Designing a minibinder against a DUF503 domain protein

The target is a DUF503 domain-containing protein, and the sequence here may cover just one domain of it. The site is a helical surface and the strand beside it, where exposed methionines lie among charged and polar side chains.

Target sequence: MRMWRSYESPVFGILMLEIKVQGAKSLKDRRQVFRSLQTLLRKRWNVSVTDLGPSGSWSDLAMAVGIVGSSFDSVEDTLSDVMRFLNMKEELSEFSIVRMKREVEKYDVF

The starting minibinder has 89 residues: MAERRRERLRVGRHRLTVVLEAISGPGPRGNELYFVRYAVDDAPPFEFFAKRRRGRLTFLPSDRREDLPPAEAEELLAAARAAVERLLR

Predicted starting complex, target first:
Amino acid sequence: MRMWRSYESPVFGILMLEIKVQGAKSLKDRRQVFRSLQTLLRKRWNVSVTDLGPSGSWSDLAMAVGIVGSSFDSVEDTLSDVMRFLNMKEELSEFSIVRMKREVEKYDVF
Amino acid sequence: MAERRRERLRVGRHRLTVVLEAISGPGPRGNELYFVRYAVDDAPPFEFFAKRRRGRLTFLPSDRREDLPPAEAEELLAAARAAVERLLR
């Protein structure tokens, strides 16, 4: 066996969700839900979190959570943990997750 | 840690394989979240999510297959959802 350099391949994972904010009375209410989720997610995982809009809606919030890792299994496990956390937060909170999509992709290293 | 469950069936001229994965549940209020992959013949699988609350199963909206005519795509999705219902009984 020849061993001089081996690299792991980077794997990217993304989770997209659509949220209905219950009882929203302003754009501020929607923004607060997003910022709360963003803070909680980033506190627990090394993830990027962004608002996808739509702008101008009080109750509709689309958002994405992104991660990078070095294997399919680790990225998929993290996304499942995030999804589990979000499901628990939905039960205790004033929002509903009405759409979810996740994708995991491996890229060539160098 | 929940197990993956699967069912294989025929829908018209197609072979359908449905794989169900429990992501979360039951939580404090008994909510369950499932991730589902379904593969038609040898094509890459499509995916959707399902929630169960108090015995009621709800399927979240998913991307529509574009590799098949709309009527066939809808029939296969309906069959995949029915398979999930059977697997969760």

At the start, the binder's sheet covers target M83 and M100, a loop following its second strand reaches target E91, and a loop following its fourth runs along target V98 to K101. All structures and binding effects here are computed, not measured. Each mutant is made from the best design so far, the incumbent, and compared with it. Residues belong to the binder unless marked as the target's.

The first mutant combines N31Q and F35Y. Loop residue N31 touches target E91 and makes a backbone hydrogen bond with it, while F35, on the third strand, rests against target R102. This variant is predicted to bind much more strongly, and it becomes the incumbent. Q31 adds hydrogen bonds to target N87 and E90, and Y35 stays against target R102. Nearby, G27 gains a backbone hydrogen bond with target E91, and P28 settles against target E91 and L92. Glutamine's extra reach may seat the whole loop better, though neither change is tested alone.

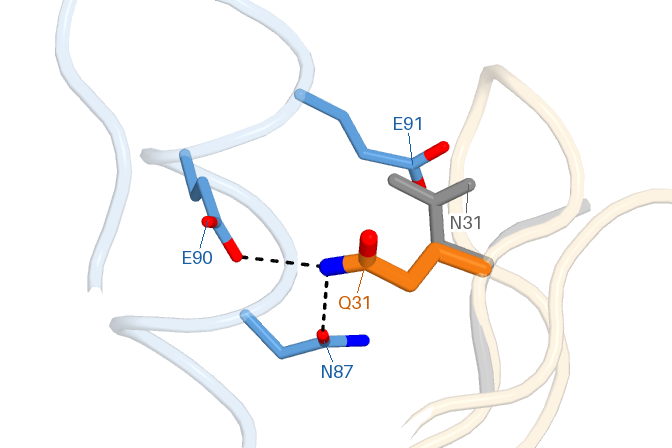
N31Q beside target N87, E90 and E91, with the old side chain gray, the new one orange and target residues blue. Dashes in these pictures mark polar contacts in a single prediction; a bond that most other predictions lack is treated as absent in the text.

G30L puts a side chain on a loop glycine that makes a backbone hydrogen bond with target E91. As modelled, the binder with G30L should bind far less avidly than the incumbent. L30 keeps that bond, but G27 loses its own, and P28 comes away from target M88 and E91. Glycine allows backbone angles that other residues resist, so leucine may be reshaping the loop.

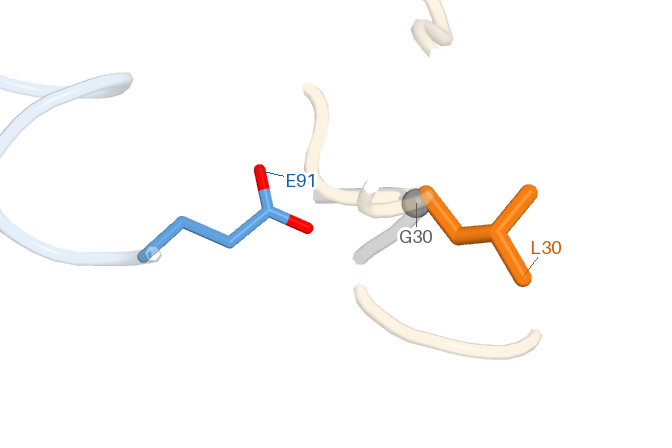
G30L next to target E91.

P61R replaces a loop proline that only grazes target V98 and R99. With this change, binding is predicted to stay about flat, so the incumbent stands. R61 forms a salt bridge with target E18, a main-chain hydrogen bond with target V98 and a contact with target R99, while G27 loses its bond to target E91. The added contacts bring no clear benefit, perhaps because exposed charges are already well served by water.

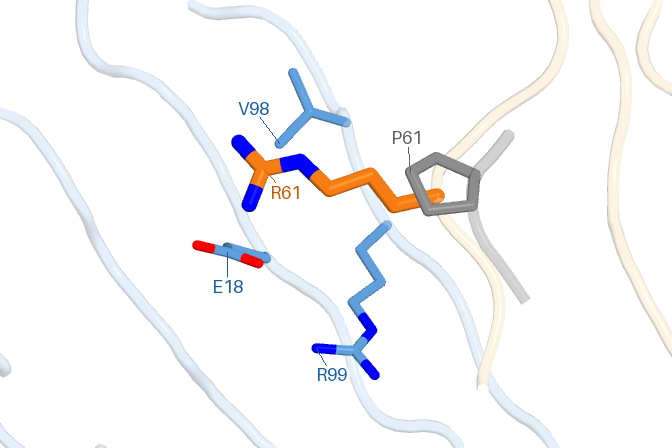
P61R with target E18, V98 and R99.

R29Y changes a loop arginine that leans on target E91 and shares a backbone hydrogen bond with it. The R29Y variant is predicted to bind less strongly. Tyrosine keeps both contacts and also reaches target L92, but the G27 bond disappears. Removing a positive charge beside a glutamate may cost more than the extra packing returns.

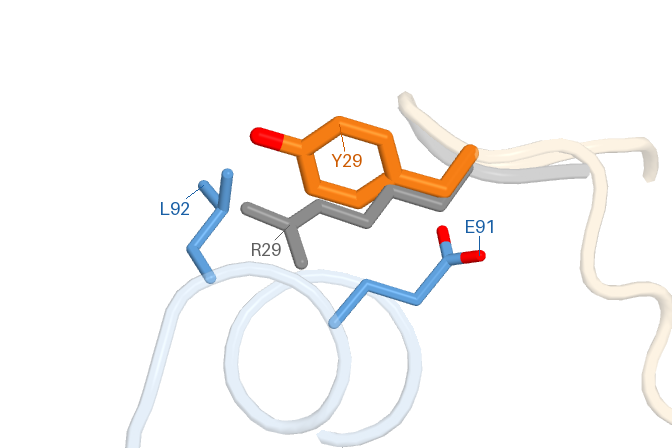
R29Y with target E91 and L92.

S24E alters a second-strand serine that sits against target R84 and N87 and hydrogen bonds to the latter. This mutant is expected to bind much less avidly than the incumbent. It has no reliable docked position, so its contacts cannot be read. A glutamate near an arginine looks attractive, but the space may only suit a small polar group.

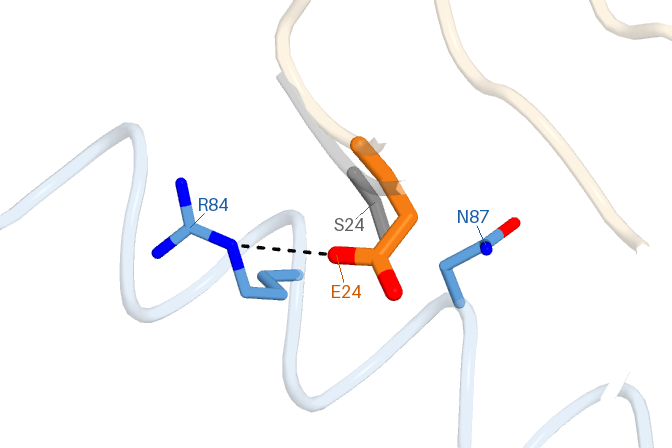
S24E with target R84 and N87.

The next mutant pairs G25E with G30L. In the loop, G25 brushes target N87, and G30 has its backbone bond with target E91. If both are applied, binding is expected to fall steeply. E25 only skims target R84, L30 keeps the bond and touches target E91, and S24 loses its hold on target R84 and N87. G30L is already costly alone, so the part played by G25E is unclear.

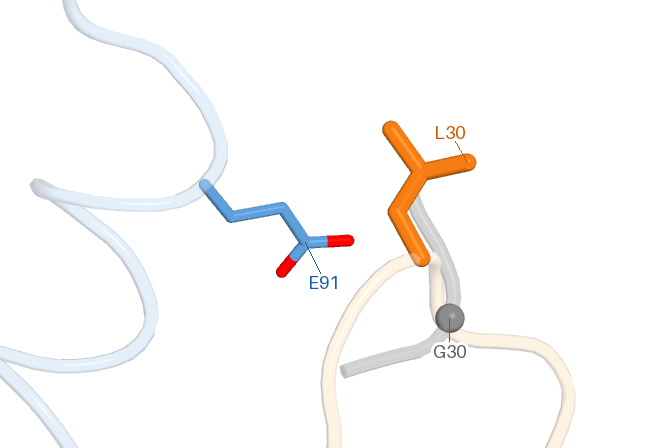
G30L in the double mutant, beside target E91.

Q31N comes together with R37V. Q31 bonds to target N87, E90 and E91, while R37, on the third strand, forms a salt bridge with target E76 and lies near the like-charged target R102. The variant is predicted to bind far less strongly. N31 merely touches target E91, V37 has no stable contact, and both P28 and F49 lose some packing. Both shorter side chains seem to fall short of their polar partners, and the blame cannot be divided.

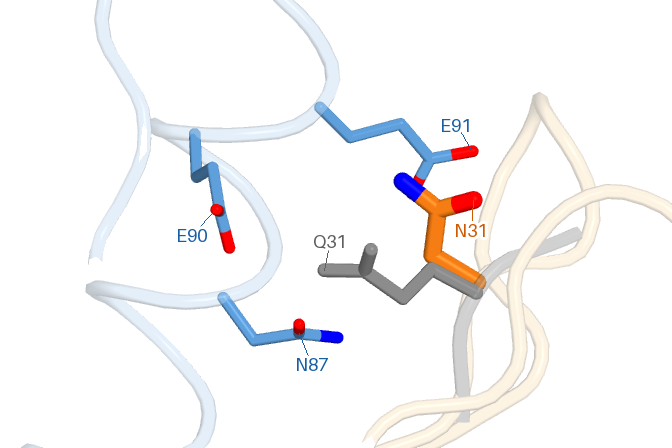
Q31N with target N87, E90 and E91.

G30N tries a small polar residue at the glycine whose backbone bonds with target E91. The binder with G30N is expected to bind far less avidly than the incumbent. As with leucine alone, that bond survives while G27 loses its bond and P28 leaves target M88 and E91. Such different side chains causing the same disturbance suggests that the loop needs glycine itself.

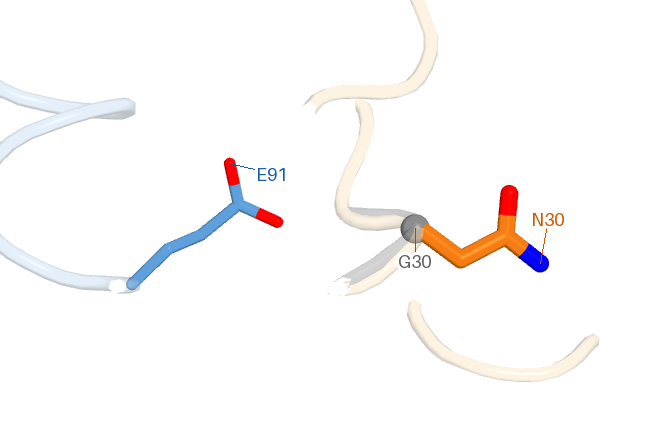
G30N next to target E91.

Q31E and S62H change the glutamine bonded to target N87, E90 and E91, and a loop serine at the fringe of target R99. With both applied, predicted binding drops sharply, and no dependable complex emerges. Glutamate has glutamine's length but lacks its side-chain hydrogen bond donor, and it would bring negative charge up to target E90 and E91. That is a plausible cause, though S62H may contribute.

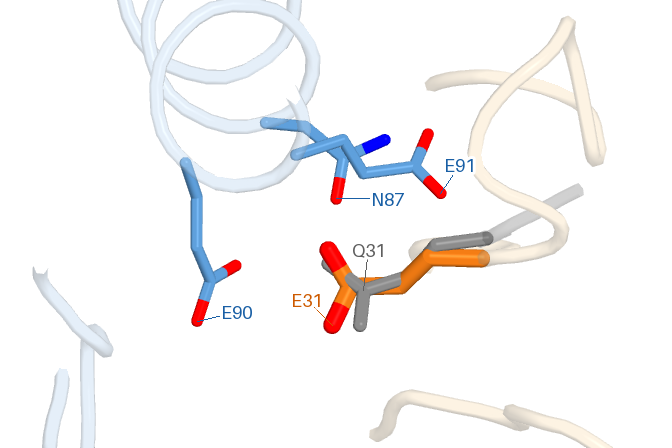
Q31E laid onto the earlier design's pose, with target N87, E90 and E91.

P28R and P61D replace two loop prolines, the first nestled against target M88, E91 and L92, the second scarcely reaching target V98 and R99. This variant is computed to bind much less strongly. D61 gains a main-chain bond with target V98 and touches target R99, but R28 finds no lasting partner, and G27 and R29 lose their backbone bonds with target E91. Losing the rigid ring at position 28 is the likelier problem, although it is not isolated.

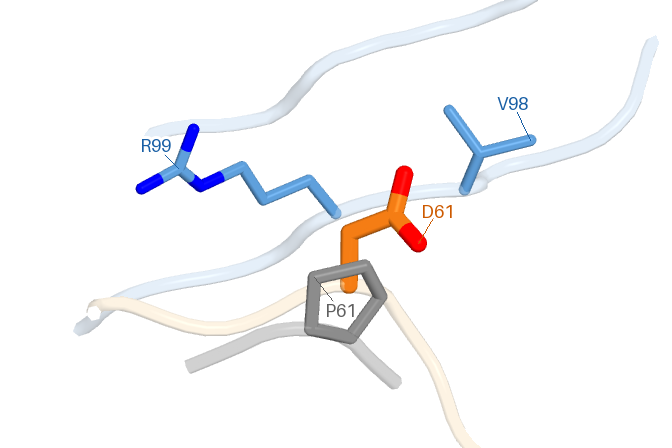
P61D with target V98 and R99.

F49V shrinks a fourth-strand phenylalanine that lies across target M83, M100 and R102. As modelled, the binder with F49V should bind more avidly than the incumbent, and it takes over, carrying N31Q and F35Y along. V49 touches only target M100, G27 loses its bond, and L60 leaves target M100. However, R4 now forms a salt bridge with target E76, and E21 gains a hydrogen bond to target S80 and a salt bridge with target R102. Removing the ring may let the sheet settle so that these side chains can reach.

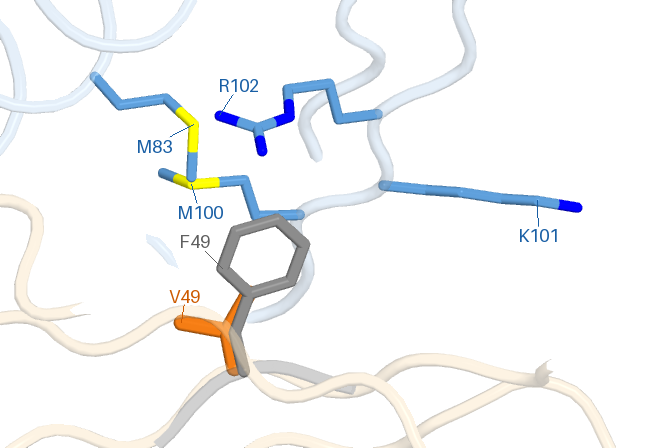
F49V with target M83, M100, K101 and R102.

R37M takes the charge off the arginine that pairs with target E76 and sits close to target R102. If it is applied, binding is predicted to go down. M37 makes no persistent contact, which suggests that the salt bridge is worth more than any relief from repulsion.

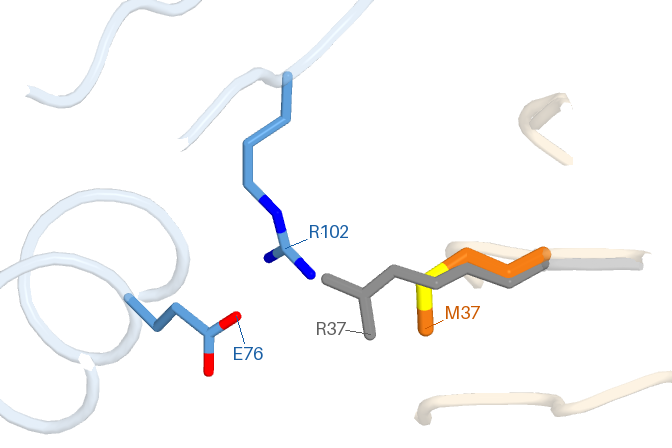
R37M with target E76 and R102.

E47F is paired with D63E. E47, on the fourth strand, hardly meets target K101, while loop residue D63 forms salt bridges with target R99 and K101. The variant is predicted to bind far less strongly, and its placement is uncertain. A longer acid might misalign those bridges, or phenylalanine might suit this basic patch poorly, but there are no contacts to decide the matter.

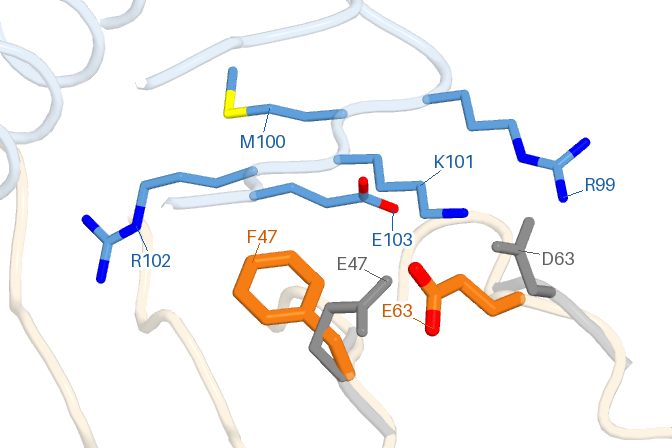
D63E and E47F laid onto the earlier design's pose, with target R99, M100, K101, R102 and E103.

P28D and R29K alter neighbors in the loop, where P28 rests on target M88, E91 and L92 and R29 hydrogen bonds with target E91. This mutant is expected to bind less avidly than the incumbent. Neither new residue holds on to the target, and S24 parts from target R84 and N87, although Q31 gains packing against the latter. Lysine keeps the positive charge, so that alone seems insufficient to hold the altered loop in place.

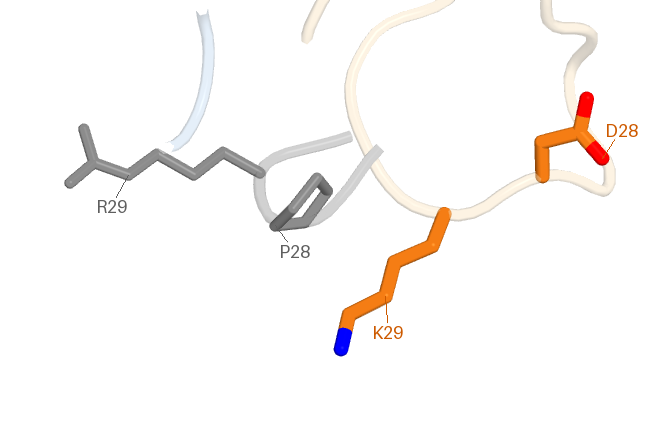
P28D and R29K, with the old binder laid onto the new pose and no target residue near enough to draw.

L60V shortens a loop leucine that lies against target V98. With this change, binding is expected to decline. Valine still touches the same residue, so the contacts do not explain the loss, though a shorter, beta-branched side chain may fit less snugly.

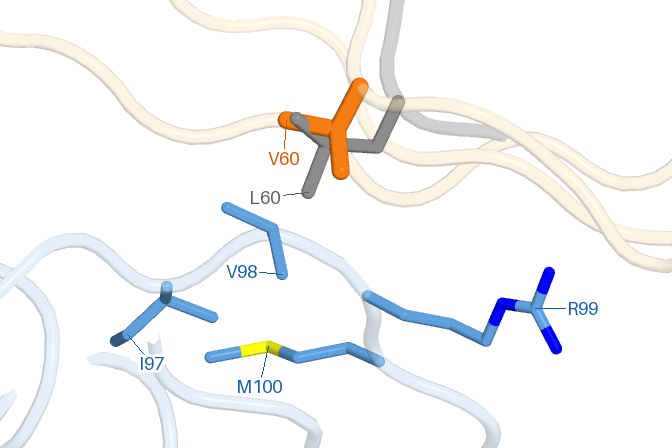
L60V with target I97, V98, R99 and M100.

R4Y replaces the first-strand arginine that forms a salt bridge with target E76. The R4Y variant is predicted to bind much less strongly, and it cannot be placed with confidence. Tyrosine cannot supply the charge pair, which, together with R37M, suggests that this glutamate favors positive partners.

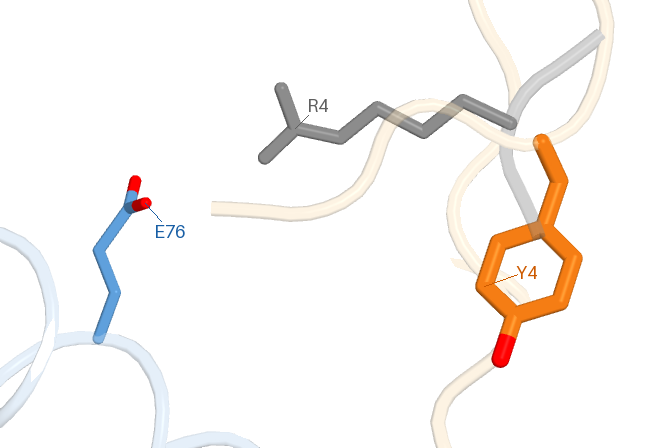
R4Y laid onto the earlier design's pose, with target E76.

I23M changes a second-strand isoleucine that fits against target S80, M83 and R84, with a backbone hydrogen bond to the last. The binder with I23M is expected to bind far less avidly than the incumbent. No trustworthy arrangement is found. Since methionine is also hydrophobic, isoleucine's compact, branched shape may be what matters.

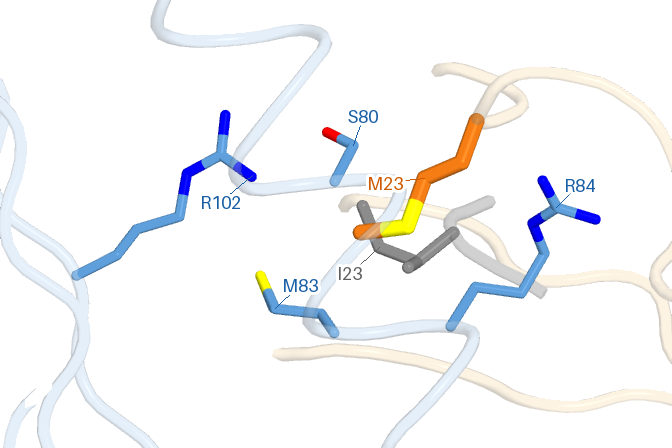
I23M with target S80, M83, R84 and R102.

V49I adds a carbon to the valine touching target M100. If it is applied, modelled binding stays about level, and the incumbent keeps valine. Isoleucine makes the same contact, so the position seems to accept either branched residue more readily than the bulkier phenylalanine.

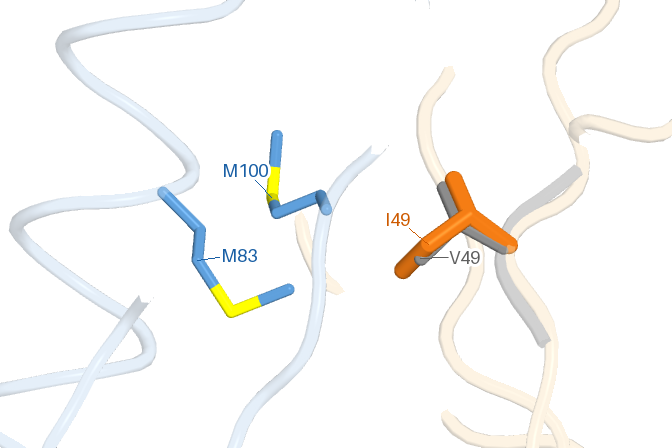
V49I with target M83 and M100.

I23N and L60W change the isoleucine against target S80, M83 and R84 and the leucine against target V98. This variant is predicted to bind far less strongly, and it yields no credible docking. Asparagine would put a polar group against target M83, and tryptophan may crowd the target strand. Either could be responsible.

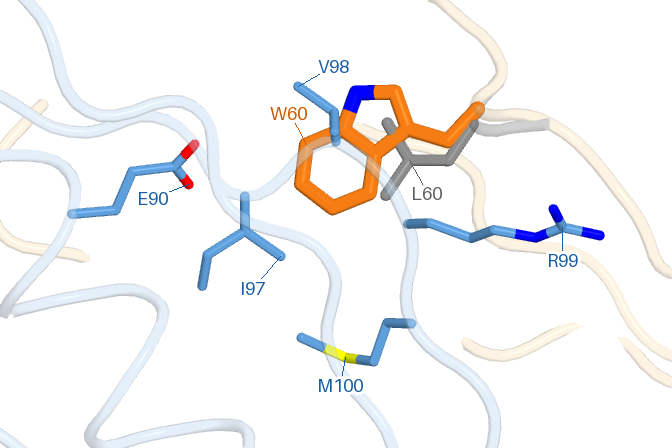
L60W laid onto the earlier design's pose, with target E90, I97, V98, R99 and M100.

The best design overall carries N31Q, F35Y and F49V. Its interface is modelled with confidence, and it is predicted to bind far more strongly than the starting design.

Final sequence: MAERRRERLRVGRHRLTVVLEAISGPGPRGQELYYVRYAVDDAPPFEFVAKRRRGRLTFLPSDRREDLPPAEAEELLAAARAAVERLLR

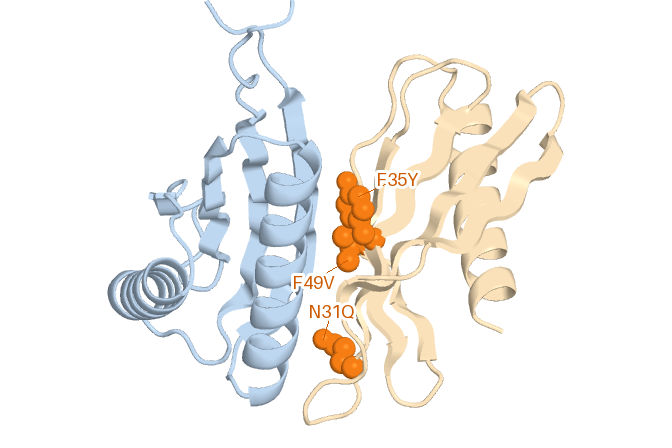
The whole final complex, with the target pale blue, the binder pale orange and side chains that differ from the start as orange spheres.

The predictions favor a closely fitted hydrophobic center over target M83, V98 and M100: isoleucine at 23, valine or isoleucine at 49, and leucine at 60. L33 and Y35 also cover this patch, and K51 pairs with target E90, though their individual worth is untested. Along the helix, the favored arrangement is a small serine at 24, proline at 28, arginine at 29, glycine at 30, and a glutamine at 31 that reaches target N87 and E90. The evidence for 28 and 31 comes only from paired changes.

Around the rim, the predictions favor complementary charge, with R4 and R37 facing target E76. The best model also sets E21 against target R102 and D63 against target R99 and K101. The things to avoid are a side chain at 30, glutamate at 24 and probably at 31, a bulky ring at 49, and loss of either arginine near target E76. Even mild swaps at 23 and 60 weaken predicted binding, so fit appears to matter more here than added contacts.